Q: The target is multifunctional methyltransferase subunit TRM112-like protein: MKLLTHNMLKSHVKGVKDGYPLRLSASKVELKEVTFNADFVVRMLDRIVWPVLRQTAIEIGQGDNLPTDIPADAATNEEFLRAMHHVLLEVLVLEGELECPETGRKFPIKKGIPNMLLDEDEV

The starting nanobody, numbered sequentially, is: QVQLVESGGGLVQPGGRLRLSCAASGFTFDIFLMQWYRQSPGTERELVAAINLFDDSADYGDSVKGRFTISRDNAKTTVYLEMNSLKPEDTATYYCSAWDRRDLYWGRGTQVTVSS

Predicted starting complex, target first:
Amino acid sequence: MKLLTHNMLKSHVKGVKDGYPLRLSASKVELKEVTFNADFVVRMLDRIVWPVLRQTAIEIGQGDNLPTDIPADAATNEEFLRAMHHVLLEVLVLEGELECPETGRKFPIKKGIPNMLLDEDEV
Amino acid sequence: QVQLVESGGGLVQPGGRLRLSCAASGFTFDIFLMQWYRQSPGTERELVAAINLFDDSADYGDSVKGRFTISRDNAKTTVYLEMNSLKPEDTATYYCSAWDRRDLYWGRGTQVTVSS
């Protein structure tokens, strides 16, 4: 699971108000190089929740030199875009668990795939 | 509204192949994750495959790895599941799901039956 995927997921358990962010417990993490695409990262600037991405990266030991806020010049700041690219796409959670922050419902991560499946009575 | 429509299911012999399609429409944002699930009668749903539409990375369940391939069209509106070396155990209803910026959508399913 890439941290981009974590940033874009929430709990859809019945009765949840927000279900975001999911709590992440990573038991196996790998780094995998991904070809840098500045246009893609710029496009993600207004789609991601930066505080969640940054905090999650810090908690798994990948948060080195991440600014608290997205810089005003982010769209042309290659150093920032490369740092964001790294944490967004190159950090893989292979094993672990996502947890709904409101209900405690757990979603396993196995071989890099989060299983977000809910039963019919949970929706 | 986002709608998901599965197609390409049917009856096939053991060792055969099928291609499932999941056509998505009505987006408000780019769909970033599409997944295939399956369910046989009397069993729990299982995750079959997932594709991240931002970078085309894909992952598979253990029971289908090496036999099934997930892919997408260039417009990111249709996701495919190529199913090769089909077994009777692959008999199930196949569902697609899509994530569009924290919103989750489900298809109605398509039946796959592997029988001689």

A: All structures here are computed rather than measured, as is every verdict on whether a swap strengthens, weakens or preserves binding.

Q: What does F to L at position 32, in the binder's CDR1, do?

A: It is strongly disfavored by the calculation. F32 rests against the target's helical residues T5 and M8, and with leucine no reliable pose emerges. The smaller side chain may not fill that space.

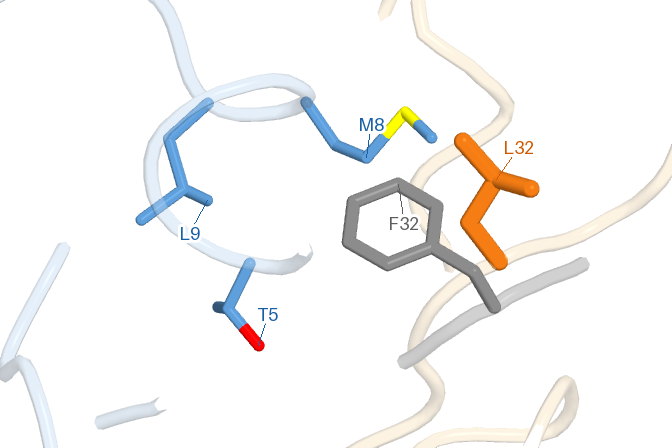
F to L at position 32 near target T5, M8 and L9, with the old side chain gray, the new one orange and target residues blue. These views use one predicted model apiece and draw its polar contacts as dashes; the text follows the consensus of the predictions, so the two can differ.

Q: What about R to K at both 101 and 102, in CDR3?

A: The variant ranks worse. Binder R102 hydrogen-bonds to target N7 and Y20 and lies along M8 and K10, whereas K102 only grazes K10. K101 gains a hydrogen bond to the target's R47 backbone. Lysine keeps the charge, but probably cannot reproduce arginine's branching hydrogen bonds.

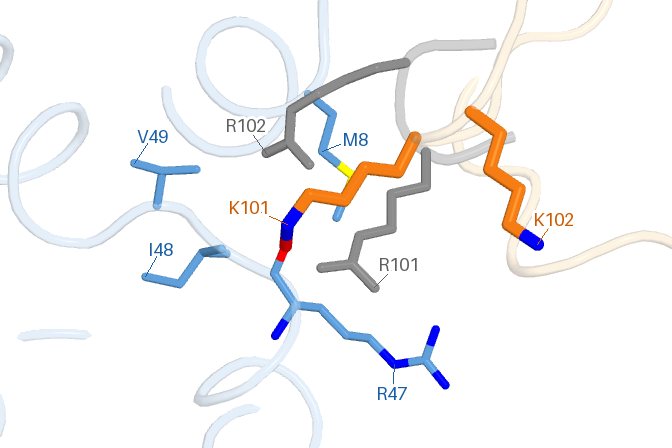
R to K at 101 and 102 near target M8, R47 and I48, with the old binder laid onto the new pose.

Q: And L to Y at 33, D to G at 59, W to P at 99 and L to V at 104?

A: This combination is favored and becomes the running best. L33 hardly reached the target, while Y33 contacts T5, I113 and P114 and hydrogen-bonds to the P114 backbone. G59 largely releases target I113, P99 keeps L9 among the tryptophan's partners, and V104 stays against H12. The pose also shifts, so no single swap can take the credit.

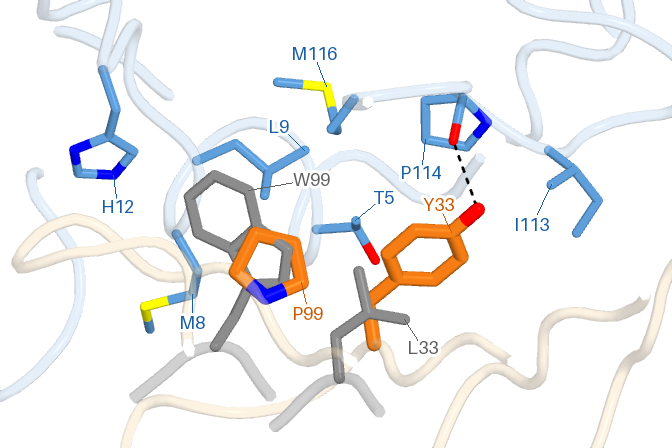
W to P at 99 and L to Y at 33 near target T5, L9, P114 and M116.

Q: How do F to Q at 32 and D to Y at 100 fare?

A: They rank far worse, with no dependable pose. In the running best, F32 sits among target L4, M8, F40 and M44, and D100 makes a backbone hydrogen bond to H12. Polar glutamine seems ill suited to that greasy patch, though either swap could be responsible.

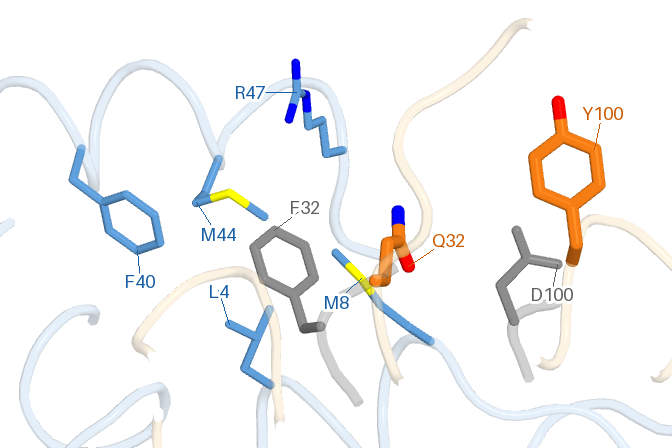
F to Q at 32 and D to Y at 100, with target L4, M8, F40 and M44.

Q: What follows from N to E at 52, in CDR2, with R to S at 102?

A: The pair is predicted to bind more tightly and is carried forward. N52 simply leaned on target K2, while E52 hydrogen-bonds to the K2 backbone and to T5. In this pose position 102 only brushes H12, as arginine or serine, so glutamate is the likelier contributor.

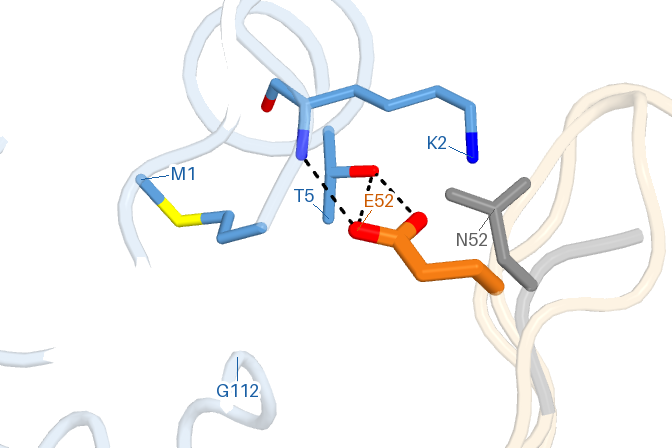
N to E at 52 near target M1, K2 and T5.

Q: Suppose E goes to R at 52, and P to A at 99?

A: That is computed to be very unfavorable, and no pose can be trusted. Arginine removes the glutamate's hydrogen-bond acceptors and brings positive charge near target K2, which may repel it. Alanine also replaces the rigid proline that touched target L9 and M116.

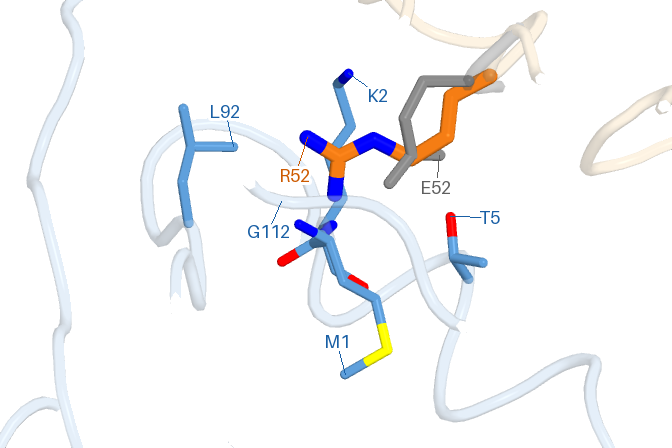
E to R at 52 near target M1, K2 and T5, with the variant laid onto the earlier pose.

Q: What about D to Y at 100 with R to Y at 101?

A: Much weaker binding is predicted. Binder R101 now does much of what R102 did at the start, hydrogen-bonding to target N7 and the R47 backbone while lying against M8, K10 and Y20. Y101 merely skims that region, and Y100 loses the backbone bond to H12. Two bulky rings may keep the loop from settling.

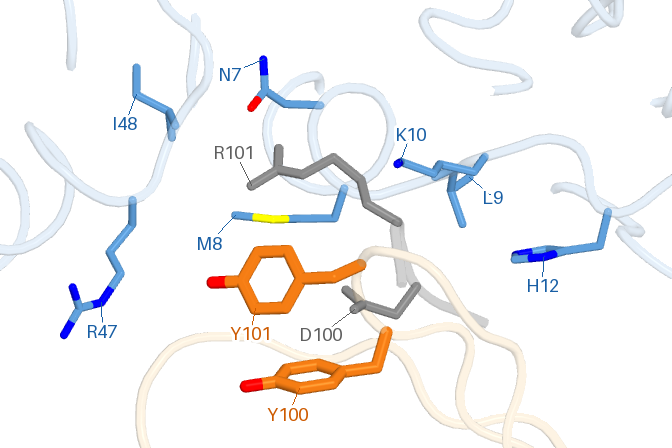
R to Y at 101 and D to Y at 100 near target N7, M8, K10 and H12.

Q: And F to S at 29, in CDR1?

A: It ranks better and becomes the running best. F29 had no consistent contact, whereas S29 makes a backbone hydrogen bond to target R47. Binder D30 moves its salt bridge from target R43 to R47, and F32 regains L4 and M8. The small residue plausibly lets CDR1 sit more snugly.

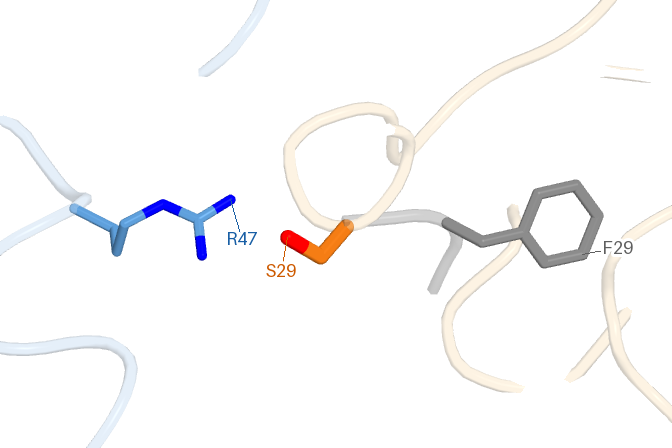
F to S at 29 near target R47.

Q: How does R to Q at 101 compare?

A: The calculation disfavors it. Glutamine retains contact with target M8 and the backbone bond to K10, but loses Y20 and the hydrogen bonds to N7 and R47. It is polar, but apparently lacks arginine's reach and array of donors.

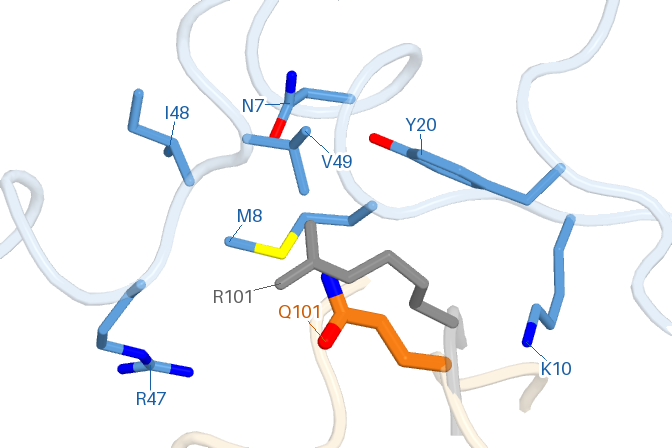
R to Q at 101 near target N7, M8, Y20 and R47.

Q: What of D to L at 30 with F to L at 32?

A: Together they are predicted to bind more weakly. L30 still touches target R47 but cannot form a salt bridge. L32 holds L4 and M8 but lets go of M44. Either loss could matter.

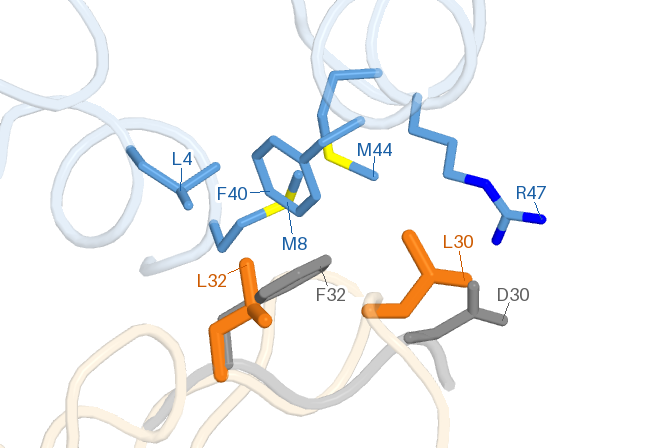
F to L at 32 and D to L at 30 near target L4, M8, M44 and R47.

Q: And F to Y at 32?

A: It ranks about the same, so phenylalanine stays. Tyrosine preserves the contacts with target L4, M8 and M44 and adds a hydrogen bond to R47 without evident benefit. The aromatic ring seems to be what counts.

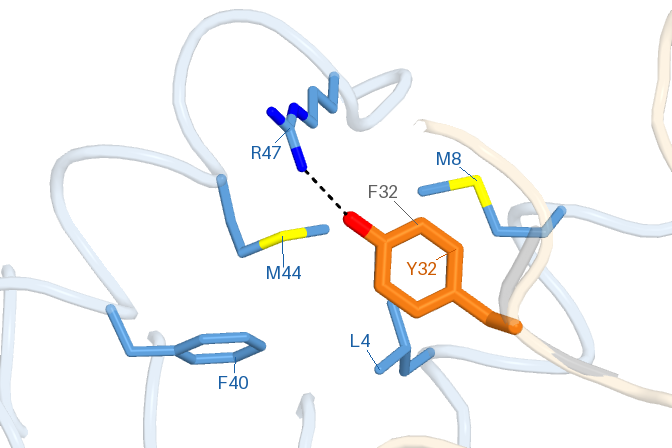
F to Y at 32 near target L4, M8, M44 and R47.

Q: What does R to F at 101 do?

A: It is computed to be unfavorable. The ring lies against target M8 and K10 but cannot supply arginine's hydrogen bonds to N7 and the R47 backbone. Hydrophobic contact appears to be a poor substitute here.

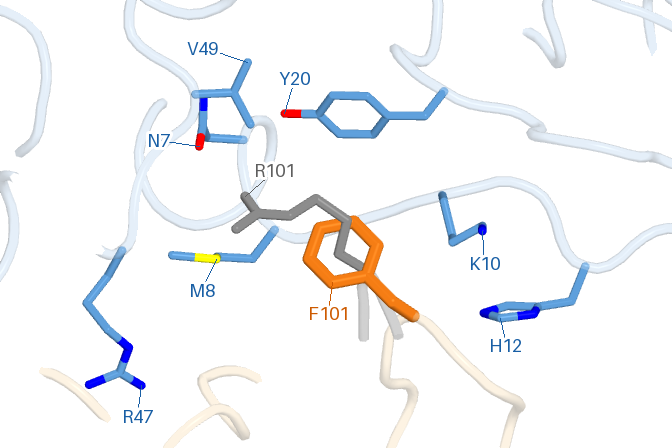
R to F at 101 near target N7, M8, K10 and R47.

Q: How about E to W at 52 with D to Y at 100?

A: The variant ranks much worse, and the pose moves. W52 touches target K2, L4 and T5, but gives up the glutamate's hydrogen bonds and the salt bridge it makes with K2 in the running best. Y100 again finds no steady partner, so the cost cannot be assigned to one swap.

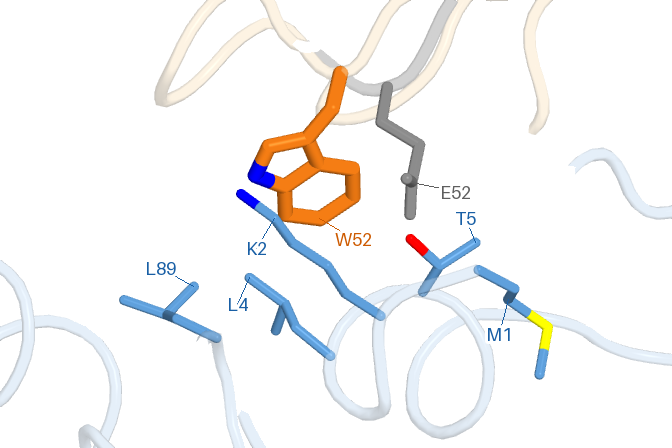
E to W at 52 near target K2, L4 and T5.

Q: Take D to N at 30, Y to F at 33, P to F at 99 and S to D at 102. What happens?

A: Predicted binding is essentially unchanged, and the running best stands. N30 loses the salt bridge to target R47, and F33 loses the hydrogen bond to P114 but gains M116. F99 trades target L9 for H12, while D102 stays peripheral. New hydrophobic contacts may offset the lost polar ones.

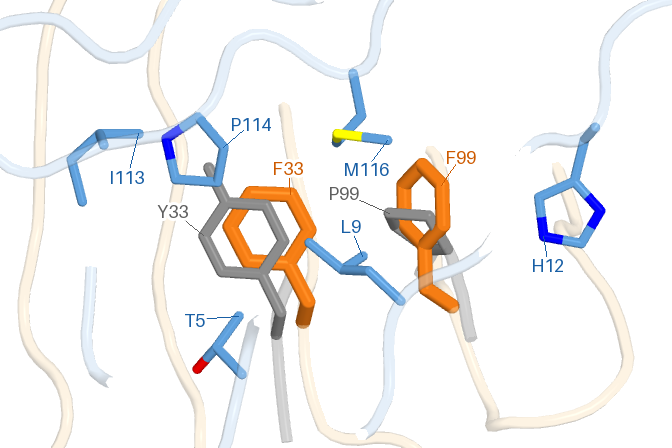
Y to F at 33 and P to F at 99 near target L9, H12, P114 and M116.

Q: And Y to F at 33, F to Y at 54, D to E at 103 and V to M at 104?

A: These rank level with the running best and are not kept. F33 exchanges its hydrogen bond for contact with target I113 and M116. Y54 keeps target F40 and L89 but loses K2, L4 and V34. E103 adds a backbone bond to H12, and M104 extends to L118. The gains and losses may cancel.

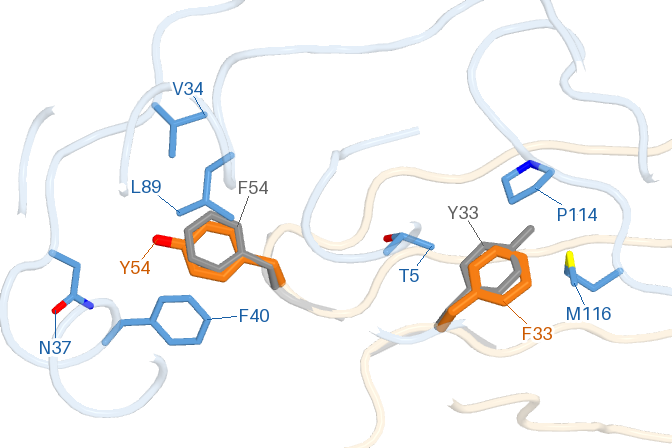
F to Y at 54 and Y to F at 33 near target F40, L89, P114 and M116.

Q: What about E to I at 52, F to L at 54, A to S at 58 and D to N at 103?

A: The calculation strongly disfavors them. I52 abandons the polar bonds to target K2 and T5, and L54 retains only L4 of the phenylalanine's partners. Positions 58 and 103 hardly meet the target before or after, so the swaps at 52 and 54 are the likelier causes.

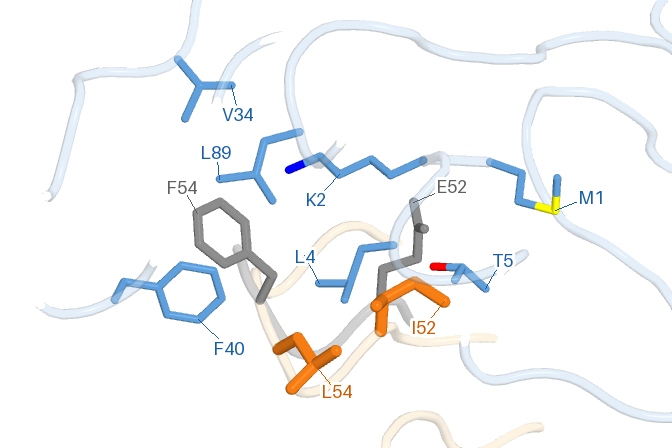
F to L at 54 and E to I at 52 near target K2, L4, T5 and F40.

Q: And D to E at 30, E to S at 52, D to E at 55 and R to T at 101?

A: This variant is predicted to bind far more weakly, in a shifted pose. E30 keeps the salt bridge to target R47, but S52 and E55 both lose theirs to K2, with E55 ending up against F40 and L89. T101 manages only a backbone bond to H12. Disturbing both polar anchors at once probably explains the drop.

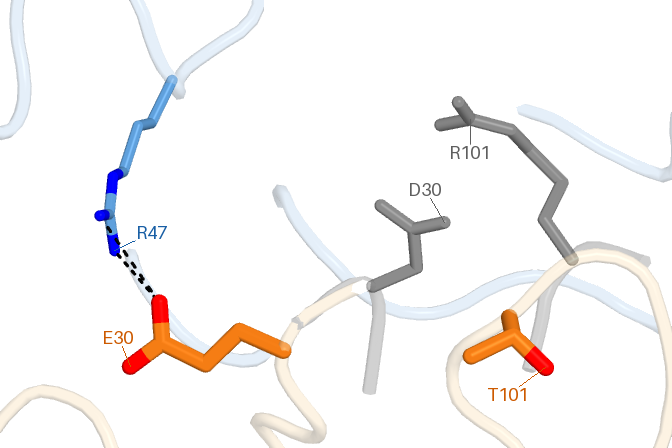
R to T at 101 and D to E at 30, with target R47 and the old binder laid onto the new pose.

Q: Which design is best overall?

A: The one that adds S29 to the earlier Y33, E52, G59, P99, S102 and V104. It ranks far better than the start, with a confidently predicted interface: QVQLVESGGGLVQPGGRLRLSCAASGFTSDIFYMQWYRQSPGTERELVAAIELFDDSAGYGDSVKGRFTISRDNAKTTVYLEMNSLKPEDTATYYCSAPDRSDVYWGRGTQVTVSS

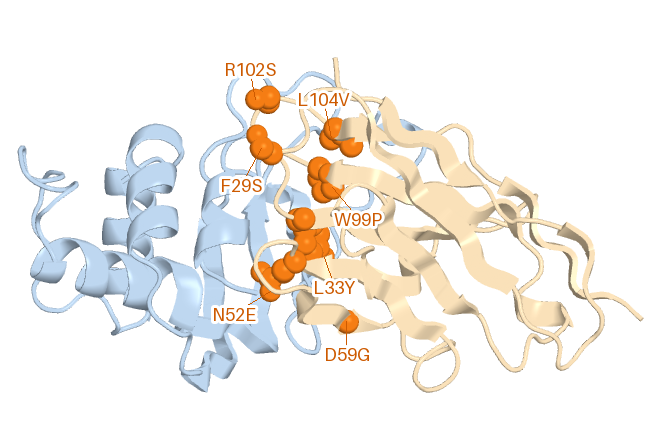
The final complex, with the target pale blue, the binder pale orange and side chains that differ from the start as orange spheres.

Q: What does this target want from a binder?

A: The predictions favor an aromatic ring at binder position 32, against target L4, M8 and M44, and arginine at 101, bonding to target N7 and the R47 backbone. They favor glutamate at 52, facing target K2 and T5 with help from binder D55, and a small serine at 29. Rings at 33 and 54 cover target P114 and the F40 and L89 patch, with phenylalanine or tyrosine tolerated in combined swaps. Binder D30 pairs with target R47, though that bridge can be traded away.

The predictions argue against leucine at 32 and against glutamine or phenylalanine at 101. Every variant that replaces E52 or puts tyrosine at 100 also ranks far worse, although those swaps always come with others.